# Design review: a minibinder against an actinomycete LmbE-like protein

Target, an LmbE-like protein from Actinomycetes (possibly a single domain): MHEDTAEAGRPFTDDGTPESAWRAWQPGWSELDLTPAPPAVVVVAPHPDDEVLGVGGLLVRLHALGAAITVVAVTDGDASHPGSPTLAPAELARRRVAEQHAALAALGLAEVPVHRIGLGDGQVAGHEAALADQVEPLLTPGCWVLTTYTGDRHPDHEATGRAAVLAAGRAGARLLEYPVWTWHWAVPADPRVPWARARTVPLPRPLQEAKRRAVDCYTTQIAALSDDPADSAVLGAPTLARLLRPYETLFV

Starting binder, 63 residues: GDDDDDNKKERKKLEKEYDKVYKKLIKRLKKKGKGFNPKNFDRKDKLLQKELWMILYRILRLQ

Backbone model:
């Protein structure tokens, strides 16, 4: 289970640690303090869906408190279905871009800027310095940068995280890391994960519904494209259960 | 009282109001045979969704 890493295209292939195990753990993390809200938030998403899966609820909460939201889309996710007989990579990328816009609209964030970097899915590690150079100008002192956890064990997520750490450090911005695949490969109390840094973001039931609606916009990721094994859903029910809790988690 | 208790009561009231509007939107989408994807929204669906966001933001601003 651990040591699985996603290669270009596919995240982890087994079911991962069941949500029932995570729910039973009850680690008692403190809530993330949102007062005062930052004036601006930049969320850095390696692939279309990561921003909603990891922090969609937090983005809406911060937006409601007056934060200006910017999305940095690192890749367009063109490699999520390698060998698909249904969608070529270029068409998949176009669909995932459209799905991301629909998901942001479902969260009430249709008007926020999305800066598309255009790196290849699976290729972020080769371009970390360039990515940091593109993120840094979007940052101001006192803003928050939300990035994928640097230990998430997806190469694009880790590389994105490292680039965001660098950009945030240069700009004097606060960095917060959101796990996505950590819940799949880790186990409760896993000593490899920095649980002492964990903070929760509670989501009221209507916000949980809004996040579910946003996730549902990612049809290429949550449903099979066909009966072919290469077209199977990327985000199966076990994965979604771990990402659709009544709260979100970040490392601060 | 405690501001937390007043906010808890107001949050519950707003959640009920949210549910009423949400049920209207879902009923409309089911009649159309369409999923809950903003691409499928006509003008009236968009107005209901805007109302949902307004109520949601009121809930989120209660502290």

The site spans three stretches of the target: V60 to A64, A102 to G108, and P202 to C217. Much of it is nonpolar, with exposed backbone, while target R205, E209 and R213 form a charged patch. Binder helix 1 faces that patch and target P206, a loop follows, and helix 2 covers the nonpolar surface. All structures and binding outcomes here are computed predictions, not measurements.

1. The first mutant changes Y to R at position 22 and Q to L at position 49. In the starting binder, Y22 on helix 1 rests against target R213, and Q49 on helix 2 grazes target A105 and A106. The result is a large predicted loss, with no reliable placement of the binder. Repulsion between the new arginine and target R213 is plausible, but neither change is tested alone.

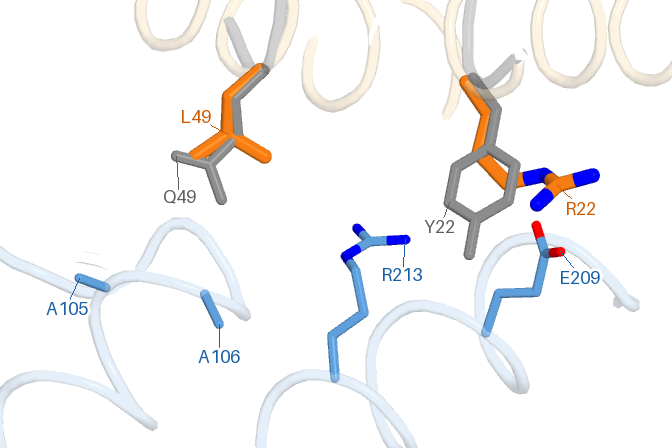
Y to R at position 22 and Q to L at position 49, overlaid on the earlier pose, with old side chains gray, new ones orange, and target A105, A106, E209 and R213 blue. In every panel, a dashed line is a polar contact in that particular model; a bond that most other predictions lack is treated as absent in the text.

2. Next come F to L at position 36 and R to P at position 61. Loop residue F36 lies against target R213, and binder R61 on helix 2 hydrogen-bonds to the backbone of target A64. A large predicted loss follows, and the pose is uncertain. Proline may distort the helix end, and leucine lacks a flat ring to lay against arginine.

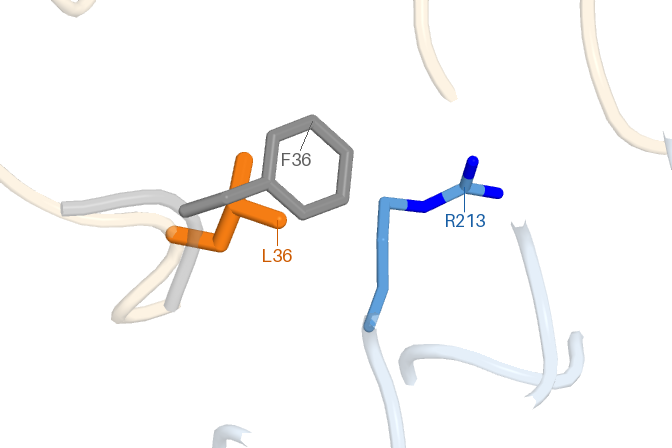
F to L at position 36, overlaid on the earlier pose beside target R213.

3. Helix 1 takes Y to K at position 18 and Y to L at position 22. Y18 touches target P206 and hydrogen-bonds to target R213, which Y22 also contacts. The predicted loss is large. No dependable complex emerges, perhaps because both rings go and a positive charge arrives near the target's arginine.

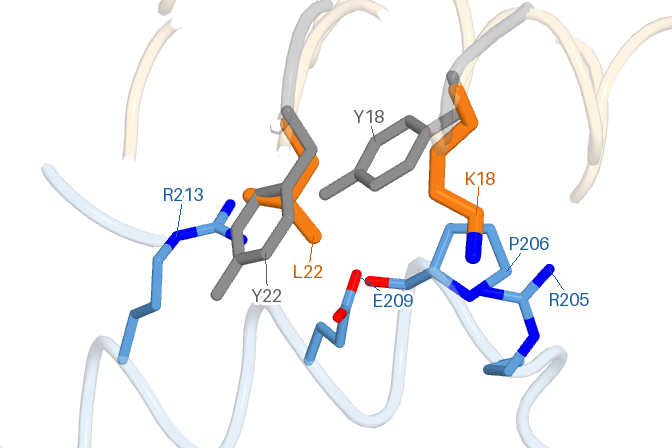
Y to K at position 18 and Y to L at position 22, overlaid on the earlier pose near target P206 and R213.

4. This mutant changes W to M at position 53, where the helix 2 tryptophan sits on target G108. It brings a predicted gain and becomes the current lead. M53 reaches both L107 and G108 of the target, and binder Y18 and Y57 gain hydrogen bonds to the target backbone, although E15 and I59 lose packing. A slimmer, flexible side chain probably lets the helix settle more comfortably.

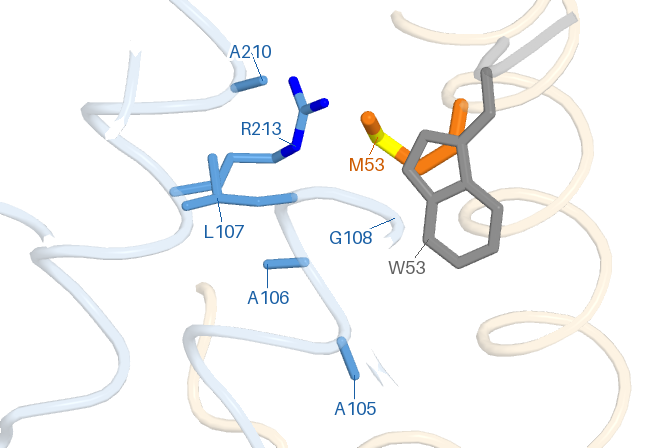
W to M at position 53, with target A105 to G108, A210 and R213.

5. The change is R to H at position 61, replacing the arginine that bonds to the backbone of target A64. This alone gives a large predicted loss and an unsettled pose. Histidine is shorter and mostly neutral, so reach or charge may matter here.

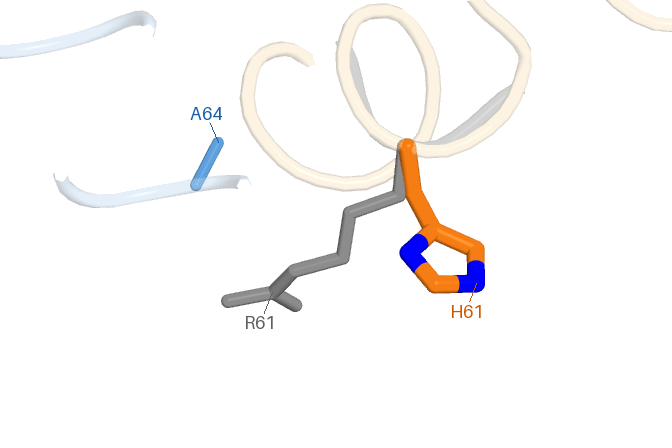
R to H at position 61, beside target A64.

6. Helix 2 receives L to Y at position 56 and L to K at position 60. L56 contacts target P206 and L207, while L60 nestles among target V60, R61, A64, P204 and L207. The mutant shows a large predicted loss and cannot be placed with confidence. Crowding by tyrosine or burial of lysine's charge could each be responsible.

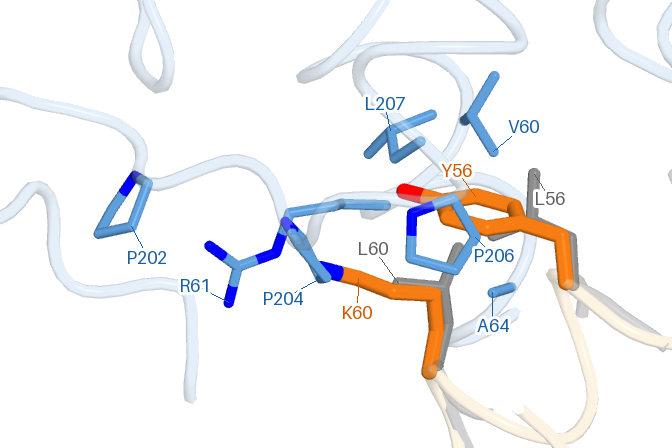
L to Y at position 56 and L to K at position 60, overlaid on the earlier pose near target V60, P206 and L207.

7. Here I to V at position 59 accompanies R to W at position 61. I59 only brushes target P206, and binder R61 bonds to target A64. There is a predicted loss. V59 packs against target P204, but W61 finds no steady partner, and binder Y57 loses its bond to the backbone of target L107. The lost polar contacts may outweigh the added packing.

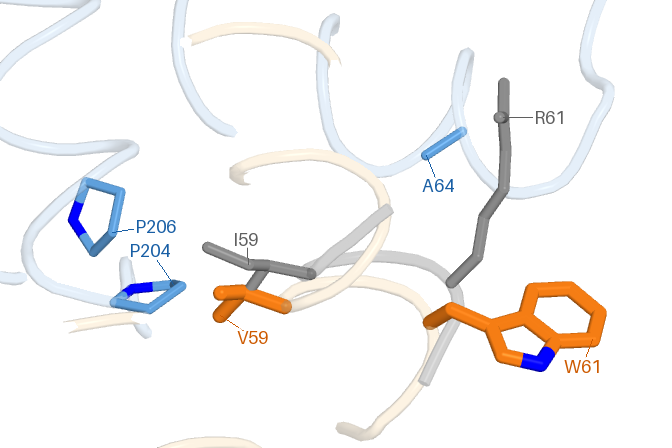
I to V at position 59 and R to W at position 61, with target A64, P204 and P206.

8. The changes are Y to W at position 22 and Y to V at position 57. Y22 leans on target R213; Y57 on helix 2 covers target V60, H63 and A64 and bonds to the backbone of target L107. The outcome is a large predicted loss, without a trustworthy pose. Valine probably cannot span tyrosine's contacts and suits a helix less well, though tryptophan's bulk may contribute.

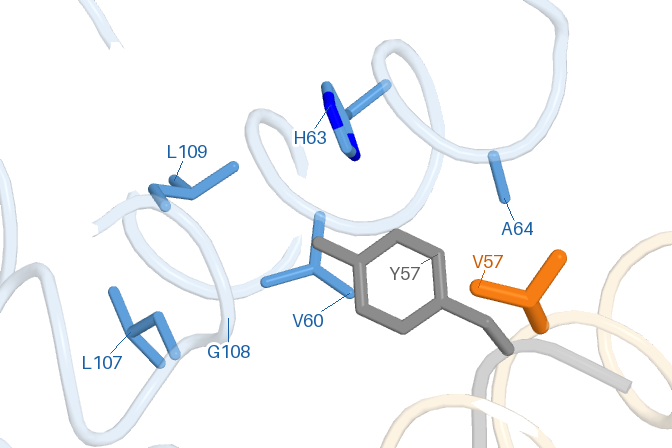
Y to V at position 57, with target V60, H63, A64 and L107.

9. This mutant changes Q to H at position 49, where glutamine skims target A105 and A106. The predicted gain is large, and H49 joins M53 in the current lead. Histidine packs against target A106 and hydrogen-bonds to its backbone, while binder P38 moves from target C217 onto both alanines. A compact polar ring seems well suited to a surface whose small side chains leave the backbone accessible.

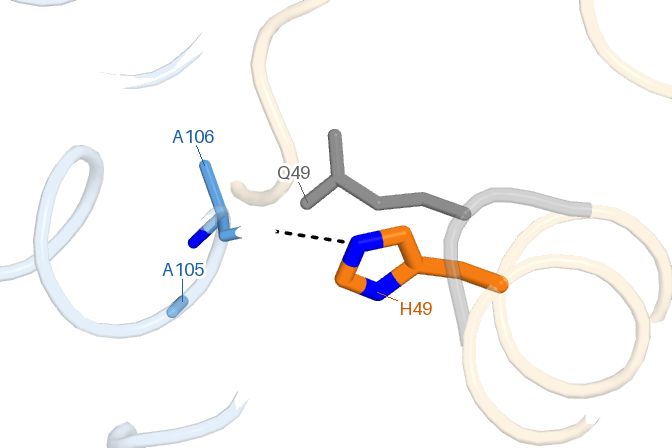
Q to H at position 49, with target A105 and A106.

10. Y to Q at position 22 is paired with Q to M at position 63. In the current lead, Y22 touches and hydrogen-bonds to target R213, and the terminal Q63 hardly reaches target R61. A predicted gain carries both changes forward. Q22 bonds to target E209 and R213, as an amide can both donate and accept, and M63 lies against target R61 and P204. Either change could supply the benefit.

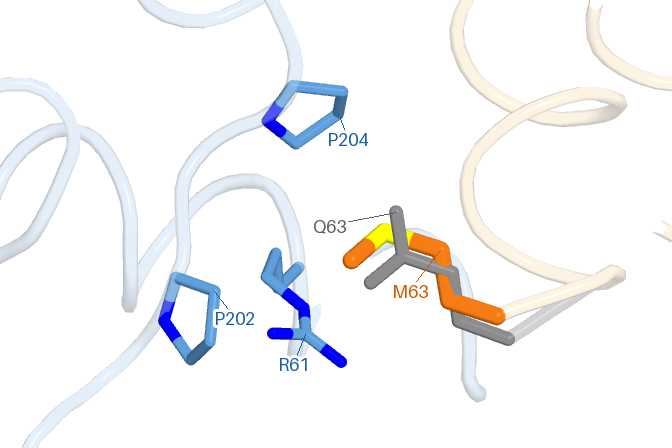
Q to M at position 63, with target R61, P202 and P204.

11. The mutant has I to F at position 59 and L to Y at position 60. I59 lightly touches target P204 and P206, and L60 sits between target V60, R61, A64, P204 and L207. A large predicted loss results, with no convincing docked arrangement. Adjacent aromatic rings may be too bulky for this face.

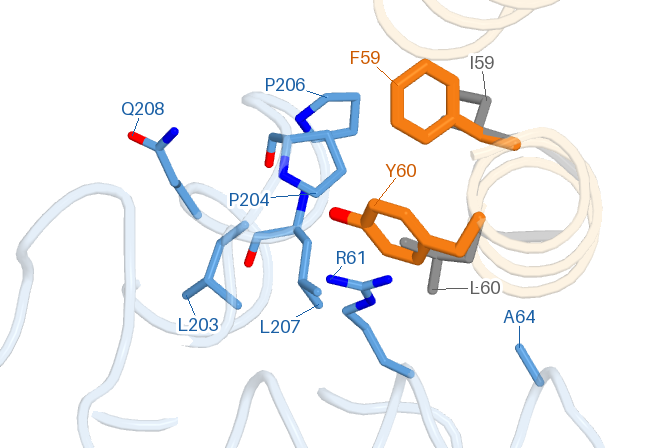
I to F at position 59 and L to Y at position 60, overlaid on the earlier pose near target A64, P204 and L207.

12. The changes are R to I at position 11 and L to I at position 56. R11 on helix 1 has no steady target contact, while L56 meets target P206 and L207. With a predicted gain, this becomes the current lead. I11 remains unengaged, I56 keeps the same partners, and binder I59 gains packing on target P204. Binder Y57 and M63 shed some packing, and binder R61 loses its backbone bond. These contacts do not clearly explain the gain.

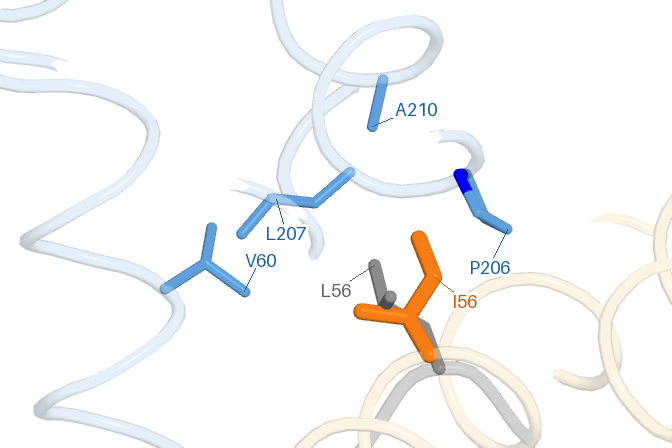
L to I at position 56, with target V60, P206, L207 and A210.

13. H to D at position 49 comes with I to V at position 59. H49 packs and bonds at target A106, and I59 now rests on target P204 and P206. The pair gives a large predicted loss. D49 merely grazes target A105, and V59 retains only target P204. Losing histidine is the likelier cause, given its isolated effect in mutant 9.

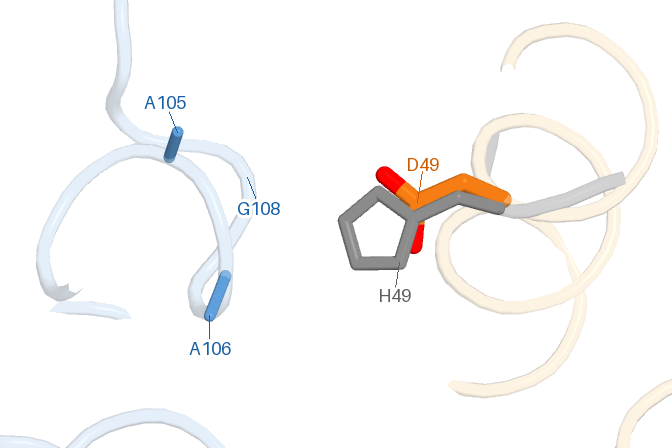
H to D at position 49, with target A105, A106 and G108.

14. This mutant changes Y to R at position 57 and L to M at position 60. Y57 bonds to target H63 and touches target A64; L60 contacts target V60, R61, P204 and L207. The outcome is a predicted loss. R57 keeps the packing but not the hydrogen bond, and M60 trades target V60 for A64. Either difference might account for it.

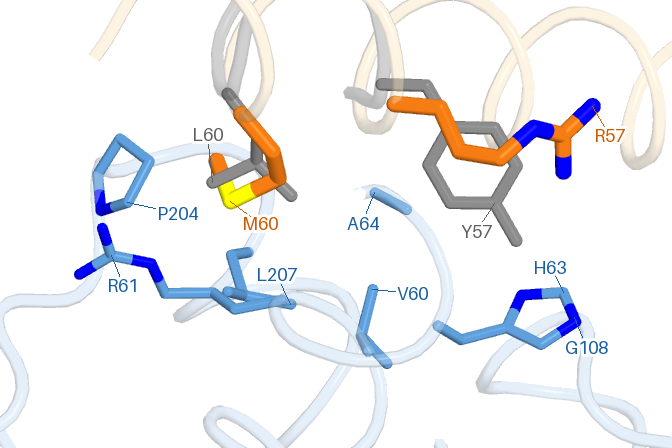
Y to R at position 57 and L to M at position 60, with target V60, H63, A64 and L207.

15. The single change is Q to V at position 22, where glutamine bonds to target E209 and R213. Predicted binding is essentially unchanged, and the current lead stays. V22 makes only glancing contact with target R213, but binder Y18 picks up a hydrogen bond to that arginine, which may compensate.

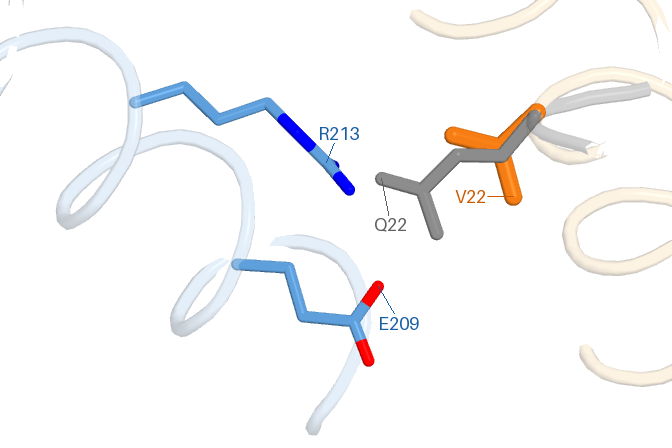
Q to V at position 22, with target E209 and R213.

16. N to L at position 37 is combined with L to A at position 60. Loop residue N37 brushes target A102 and C217, while L60 contacts target V60, R61, P204 and L207. The prediction is about level, so neither change is kept. L37 packs against target D216 and C217, A60 retains only target R61, and binder Y57 and R61 gain bonds to the target backbone. These additions may offset the packing lost at position 60.

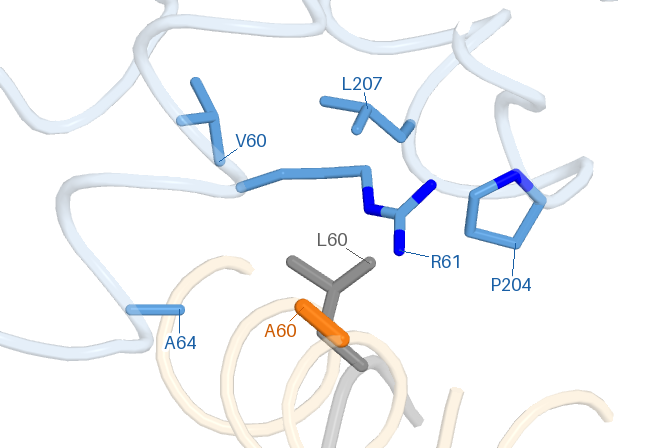
L to A at position 60, with target V60, R61, A64, P204 and L207.

The best design is mutant 12, which carries I11, Q22, H49, M53, I56 and M63. It shows a large predicted gain over the start, with a confidently modelled interface.

Final sequence: GDDDDDNKKEIKKLEKEYDKVQKKLIKRLKKKGKGFNPKNFDRKDKLLHKELMMIIYRILRLM

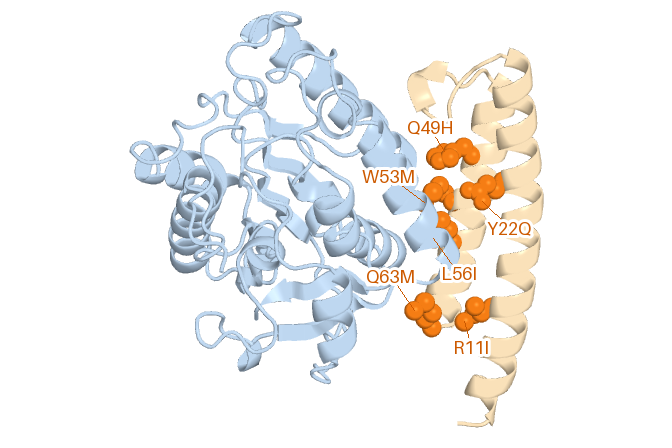
The final complex, with the target pale blue, the binder pale orange, and side chains that differ from the start as orange spheres.

The predictions favor a helix 2 with moderately sized nonpolar side chains: M53 on target L107 and G108, and I56, I59, L60 and M63 around target P204, P206 and L207. Polar rings complete that face, with H49 at the backbone of target A106 and Y57 at target H63. Only H49 and M53 show predicted gains as single changes. Elsewhere, binder Y18 covers target P206, D19 forms a salt bridge with target R205, and F36 lies on target R213. Position 22 accepts glutamine or valine.

The predictions disfavor aspartate at binder position 49, aromatic bulk at 56, 59 and 60, lysine at 60, positive charge at 18 or 22, and removal of the rings at 18, 36 and 57, although all of that evidence comes from paired changes. They also favor keeping arginine at binder position 61: every mutant replacing it shows a predicted loss, even though its backbone hydrogen bond is absent from the final model.